The target is a bacterial response regulator.

Target sequence: MILAIVDDMIFRGKVEEAAKQMGTPLTIAADAEAALRPGQGWSRVLIDLNLSGGDVVAMIRRLREAHPDVPVVGYCSHVQQNLKTQALEAGCTTVLPRSAFVQQLPELLSVETPPNIPE

Starting nanobody, numbered sequentially along its chain: QVQLVESGGGLVQPGGSLRLSCAASGSIFGSYPMGWYRQAPGKQRELVAHIASYGRANYADSVKGRFTISRDNAKNTVYLQMNSLKPEDTAVYYCNEGEYILGPGGRLVLRPNDSWGQGTQVTVSS

In silico complex, binder last:
């Protein structure tokens, strides 16, 4: 199950449409509350680093504490280098520019067997 | 500029063990993945293990079960514990600070930094 934490309606629509076209099981949330419950088995988490309504860096730390091994892919504007660095330090696996995130949605939603980090 | 110093190499008999260390400076070490690579004479440098900033480790099939990568973010240091060493493990070992990128099929792939240290020689010989 992939979790997408996205509150922007345009990007939420893009992620939903891509998952529907690919038949990929997807949970969309506007915040990380669903991801913070113990015992949830996420294969990958996608997170908009520009979520409104809170400190996304703290949210990522809590997410990583709840899910030590899950790949977490953040996205933000390519000019937000400080936010990218903070997200990586907090526990993001990688951070993509918004354009790359949209372009690579098929790959992001093509989850193989866990763990999703190859050798 | 990131500076990397590898150490802990040496001459060891087959079946022996070594622990490599990599000290990094000039980096936000806790933000980026680290990798150990090796290069035998006449061969290309190959990735043997990598570790995410949050501690998730991955290994090449040839070393899985024998090598363990670990990191100490407070000391800006990454380690490679090498057990059950074989002659084919003979190489110069390098550490590198990389970045995960999205590859084909949704796999996260480690991209190495262009800046390499001098490495540390590991020789496994009877």
């Amino acid at each position: 199950m992939i979790l997408a934490i996205v509150d922007d309606m345009i990007f939420r629509g893009k992620v939903e449409e891509a998952a529907k076209q690919m038949g990929t099981p997807l949970t969309i949330a506007a915040d990380a509350e669903a991801a913070l419950r113990p015992g949830q088995g996420w294969s990958r988490v996608l997170i908009d680093l520009n979520l409104s309504g809170g400190d996304v860096v703290a949210m990522i730390r809590r997410l990583r504490e709840a899910h030590p091994d899950v790949p977490v892919v953040g996205y933000c504007s390519h000019v937000q280098q400080n936010l990218k660095t903070q997200a990586l330090e907090a526990g993001c696996t990688t951070v993509l520019p918004r354009s790359a995130f949209v372009q690579q949605l098929p790959e992001l939603l093509s989850v193989e067997t866990p763990p999703n980090i190859p050798e | 500029q990131v500076q990397l110093v590898e150490s802990g190499g040496g001459l060891v008999q087959p079946g022996g063990s070594l622990r490599l260390s990599c000290a990094a400076s000039g980096s936000i070490f806790g933000s980026y993945p680290m990798g150990w690579y090796r290069q035998a004479p006449g061969k290309q440098r190959e990735l043997v293990a990598h570790i995410a900033s949050y501690g998730r480790a991955n290994y090449a099939d040839s070393v899985k079960g024998r090598f363990t990568i670990s990191r100490d973010n407070a000391k800006n240091t990454v380690y490679l514990q090498m057990n059950s060493l074989k002659p084919e493990d003979t190489a110069v070992y390098y550490c590198n600070e990389g970045e995960y990128i999205l590859g084909p099929g949704g796999r996260l792939v480690l991209r190495p930094n262009d800046s390499w240290g001098q490495g540390t020689q590991v020789t496994v010989s009877s």

All structures and binding outcomes here are computed predictions, not measurements.

Does swapping the binder's Tyr100 to Lys and Gly105 to Trp disrupt its association with the target? Yes, predicted association is severely disrupted. In the template, the starting design, CDR3's Tyr100 lies against target Thr93 and Ile117 and makes a backbone hydrogen bond to Thr94, while Gly105 only grazes the surface. The mutant cannot be placed reliably, so either swap could be responsible.

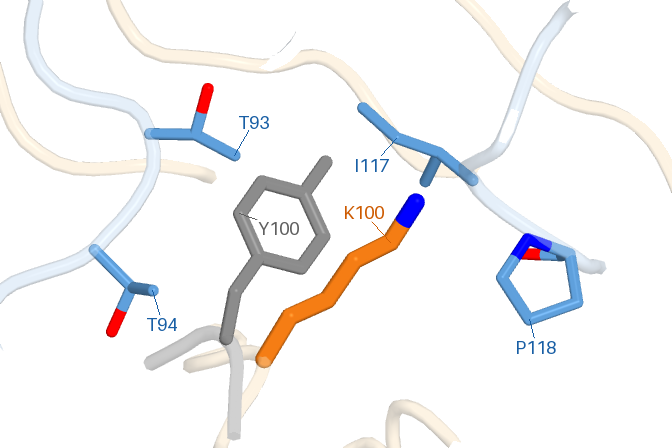
Tyr100 to Lys, overlaid on the template's pose near target Thr93, Thr94 and Ile117, with the old side chain gray, the new one orange and target residues blue. Each close-up shows one of several predicted models, with close polar atoms joined by dashes; the description keeps to bonds found in a majority of the models.

Would Tyr54 to His with Gly105 to Arg likely compromise the binder's hold? Yes, likely by a wide margin. CDR2's Tyr54 rests on target Arg64, Gly91 and Thr93 and hydrogen-bonds to Thr93; the shorter histidine reaches only Arg64. Arg105 adds a backbone hydrogen bond to target Glu107, apparently too little to compensate.

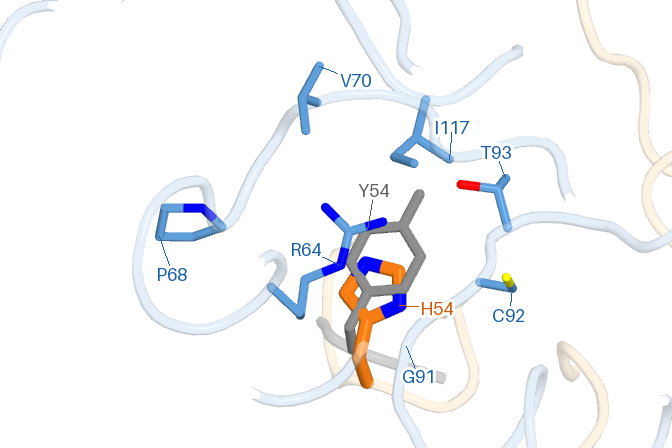
Tyr54 to His, with target Arg64, Gly91 and Thr93.

Does Gly106 to Ser with Val109 to Leu reduce binding? Yes, predicted binding falls sharply. In CDR3, Gly106 makes a backbone hydrogen bond to target Arg44, and Val109 brushes target Pro118. No dependable pose emerges for the mutant, though the loop may need glycine's flexibility at 106.

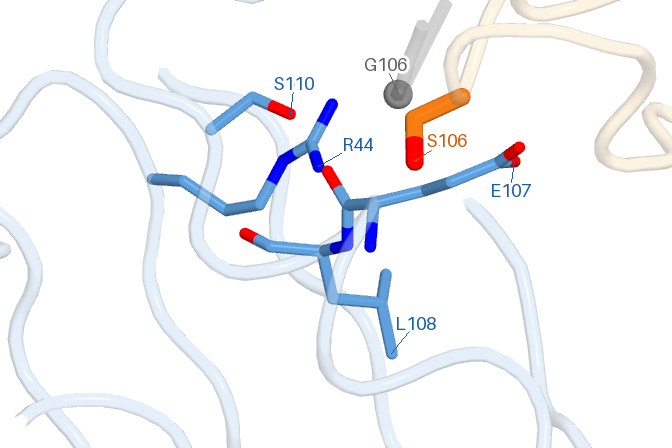
Gly106 to Ser, with target Arg44 and Glu107.

Does Tyr59 to Asn with Leu102 to Asp disrupt association? Yes, modelled association suffers badly. CDR2's Tyr59 hardly meets the target, but CDR3's Leu102 sits on the target's helical Gln104, Glu107 and Leu108. The mutant's placement is uncertain; plausibly, aspartate suits neither the nonpolar leucine nor the like-charged glutamate.

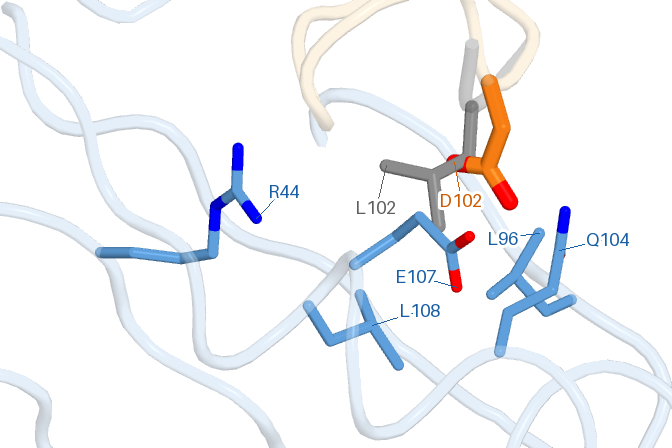
Leu102 to Asp, overlaid on the template's pose near target Gln104, Glu107 and Leu108.

Would Tyr32 to Glu with Tyr100 to Met likely compromise the hold? Yes, likely weakening it. CDR1's Tyr32 covers target Leu88, which glutamate scarcely reaches, while Met100 keeps tyrosine's contacts. The binder's Leu108 gains target Pro71 and Val73, but its Tyr54 loses the Thr93 hydrogen bond and its Arg56 packs less against target Asp69. Those losses may outweigh the gain.

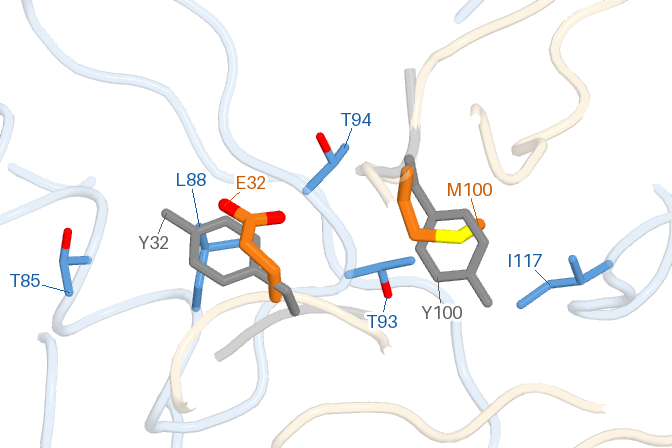
Tyr32 to Glu and Tyr100 to Met, with target Leu88, Thr93 and Ile117.

Does Leu102 to Ile with Val109 to Arg reduce binding? No, it increases predicted binding, and this mutant becomes the template. Ile102 stays on target Gln104 and Leu108, trading packing on Glu107 for a backbone hydrogen bond to Gln104. Arg109 merely skims target Glu119, and the binder's Leu108 picks up target Pro71. Isoleucine may seat the loop better, although neither swap is tested alone.

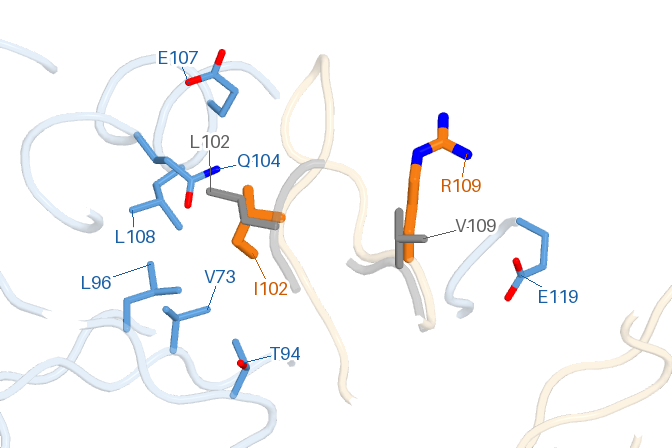
Leu102 to Ile and Val109 to Arg, with target Gln104, Leu108 and Glu119.

Does Ser31 to Arg with Tyr100 to Leu disrupt association? Yes, predicted association is greatly disrupted. CDR1's position 31 leaves target Leu88 for a salt bridge with Glu89. Leu100 retains the backbone bond to target Thr94 but no longer packs, and the binder's Tyr54 loses Thr93. The new charge pair seems a poor exchange.

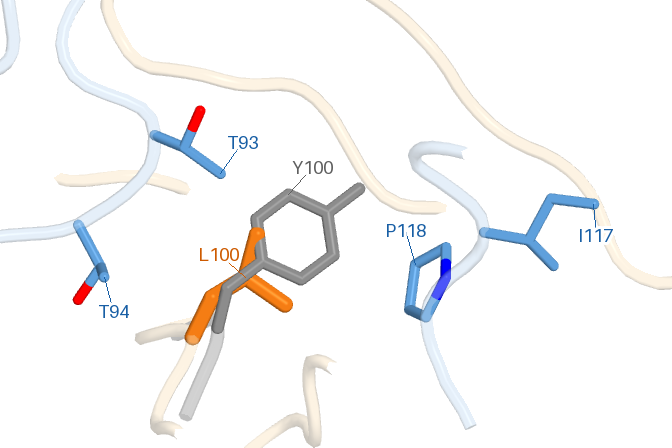
Tyr100 to Leu, with target Thr93, Thr94 and Ile117.

Would Glu99 to Tyr with Arg109 to Lys likely compromise the hold? Yes, probably severely. CDR3's Glu99 forms a salt bridge with target Lys84, which neutral tyrosine cannot replace, and neither new residue makes a lasting contact. Since Arg109 was peripheral, the missing bridge is the likelier cause.

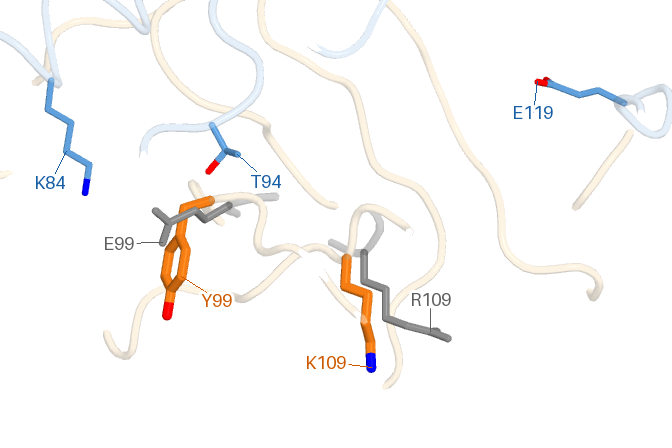
Glu99 to Tyr and Arg109 to Lys, with target Lys84 and Glu119.

Does Gly106 to Ala with Leu110 to Phe reduce binding? Yes, computed binding drops steeply. Ala106 loses the backbone bond to target Arg44, while Phe110, like leucine, only grazes target Glu119. The binder also loses contacts with target Leu88 and Ile117. As with serine, even a small side chain at 106 may distort the loop.

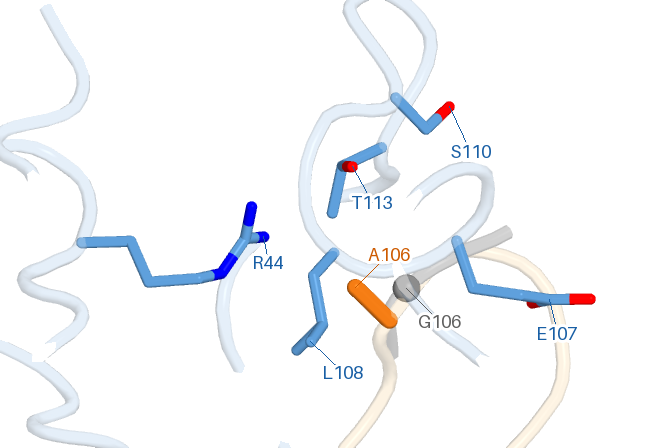
Gly106 to Ala, with target Arg44 and Glu107.

Does Ser31 to Trp with Arg56 to Lys disrupt association? Yes, the predicted disruption is large. Trp31 lands on target Thr85 and Glu89 instead of Leu88. CDR2's Lys56 still touches target Asp69 but lacks arginine's salt bridge to it and hydrogen bond to Asn116, and the binder's Tyr54 loses Thr93. Positive charge alone may not replace arginine's reach.

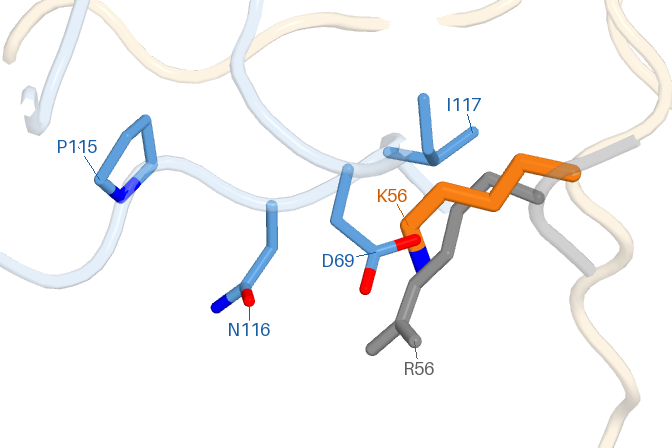
Arg56 to Lys, with target Asp69 and Asn116.

Would Ser31 to Ile with Leu108 to Phe likely compromise the hold? Unlikely; the hold would probably tighten, so both swaps join the template. Ile31 keeps target Leu88 and adds Glu89. In CDR3, Phe108 keeps target Pro71 and Thr93 and exchanges Ile117 for Val73. Both appear to cover nonpolar surface more fully, though their contributions cannot be separated.

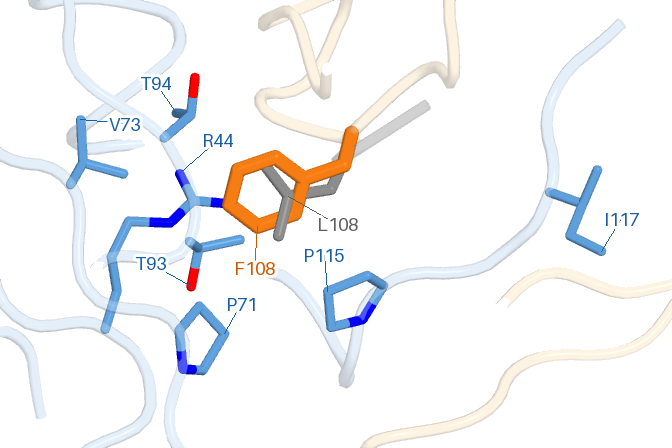
Leu108 to Phe, with target Pro71, Val73 and Thr93.

Does Tyr54 to Phe with Asn58 to Tyr reduce binding? Yes, predicted binding is far weaker. The binder shifts: Phe54 leaves target Arg64 and Thr93 for Thr94, Glu107 and Leu108, and CDR2's position 58 leaves target Ile117 to hydrogen-bond with Glu107. The binder's Ile31 also loses target Leu88. Either the missing hydroxyl at 54 or the added bulk at 58 could unseat the pose.

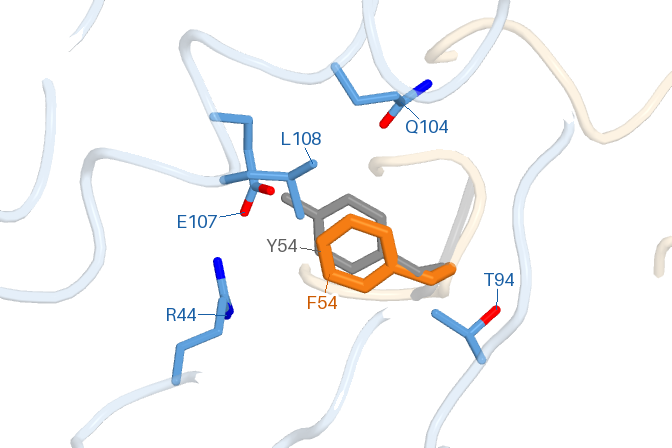
Tyr54 to Phe, with the template overlaid on the new pose near target Thr94, Glu107 and Leu108.

Does Tyr54 to Pro with Arg56 to Phe disrupt association? Yes, modelled association is disrupted. Pro54 retains target Arg64 but not Thr93, and Phe56 gives up the salt bridge to target Asp69 to rest on Ile117 and Pro118. Nonpolar packing apparently cannot fully replace the two polar links.

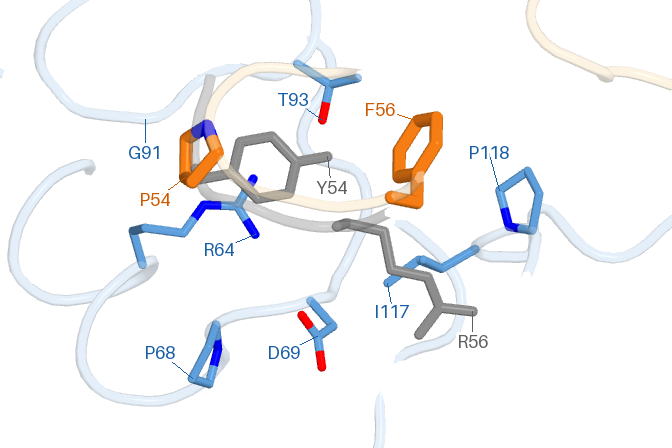
Tyr54 to Pro and Arg56 to Phe, with target Arg64, Asp69, Thr93 and Ile117.

Would Ile31 to Phe with Phe108 to Tyr likely compromise the hold? Yes, likely a great deal. Phe31, like tryptophan, touches target Thr85 and Glu89 but misses Leu88. Tyr108 keeps its packing and adds contacts, including a hydrogen bond to target Arg44, yet the binder's Arg56 loses target Asp69. Gains at one site may thus come at another's expense.

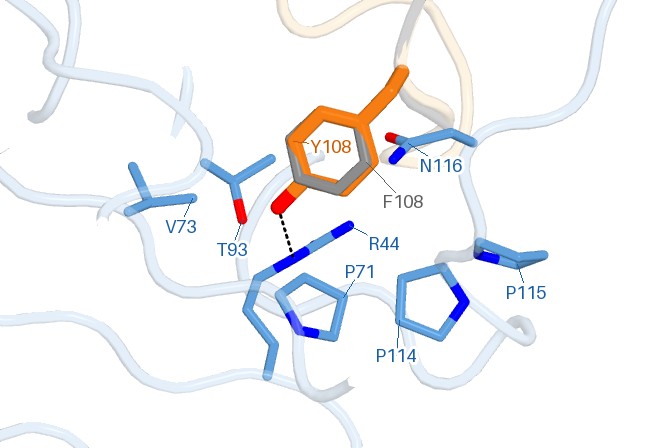
Phe108 to Tyr, with target Arg44, Pro71 and Val73.

Does Ile31 to Val with Ser53 to Phe reduce binding? No, predicted binding increases, and both swaps are kept. Val31 touches target Thr85 as well as Leu88 and Glu89. In CDR2, Ser53 only brushed target Leu88, whereas Phe53 lies against Glu89, and neighbouring Tyr54 gains target Gly91 and Cys92. Together the swaps seem to fit this helix more snugly.

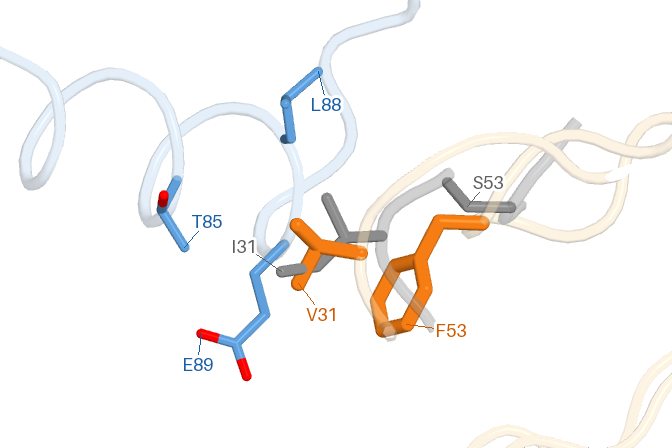
Ile31 to Val and Ser53 to Phe, with target Thr85, Leu88 and Glu89.

This last mutant is the best overall, with a confidently modelled interface and far better predicted binding than the start. It carries Val31, Phe53, Ile102, Phe108 and Arg109.

Final sequence: QVQLVESGGGLVQPGGSLRLSCAASGSIFGVYPMGWYRQAPGKQRELVAHIAFYGRANYADSVKGRFTISRDNAKNTVYLQMNSLKPEDTAVYYCNEGEYIIGPGGRFRLRPNDSWGQGTQVTVSS

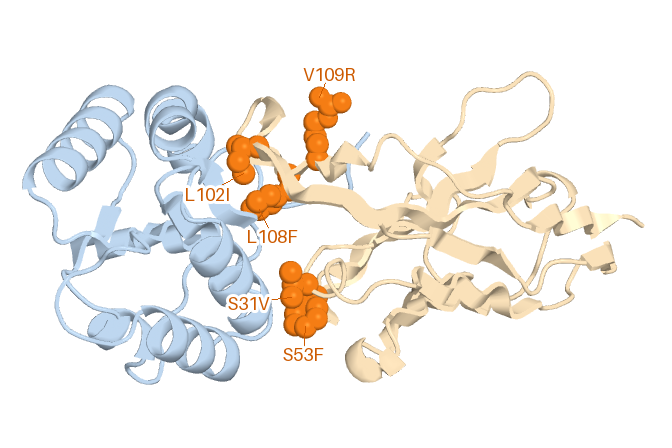
The final complex, with the target pale blue, the binder pale orange and side chains that differ from the start as orange spheres.

Although swaps are only tested in pairs, the predictions favor nonpolar packing around preserved polar links. On the binder, that means valine or isoleucine at 31 and Tyr32 over target Leu88, Phe53 against target Glu89, Ile102 on the target's Gln104 to Leu108 helix, and Phe108 over target Pro71, Val73 and Thr93. The binder residues to preserve are Tyr54 and Tyr100 at target Thr93, Arg56 at target Asp69, Glu99 at target Lys84, and Gly106 at target Arg44. The predictions disfavor arginine or aromatics at binder position 31, acids at 32 or 102, bulk at 105, any side chain at 106, and new contacts that cost the established ones.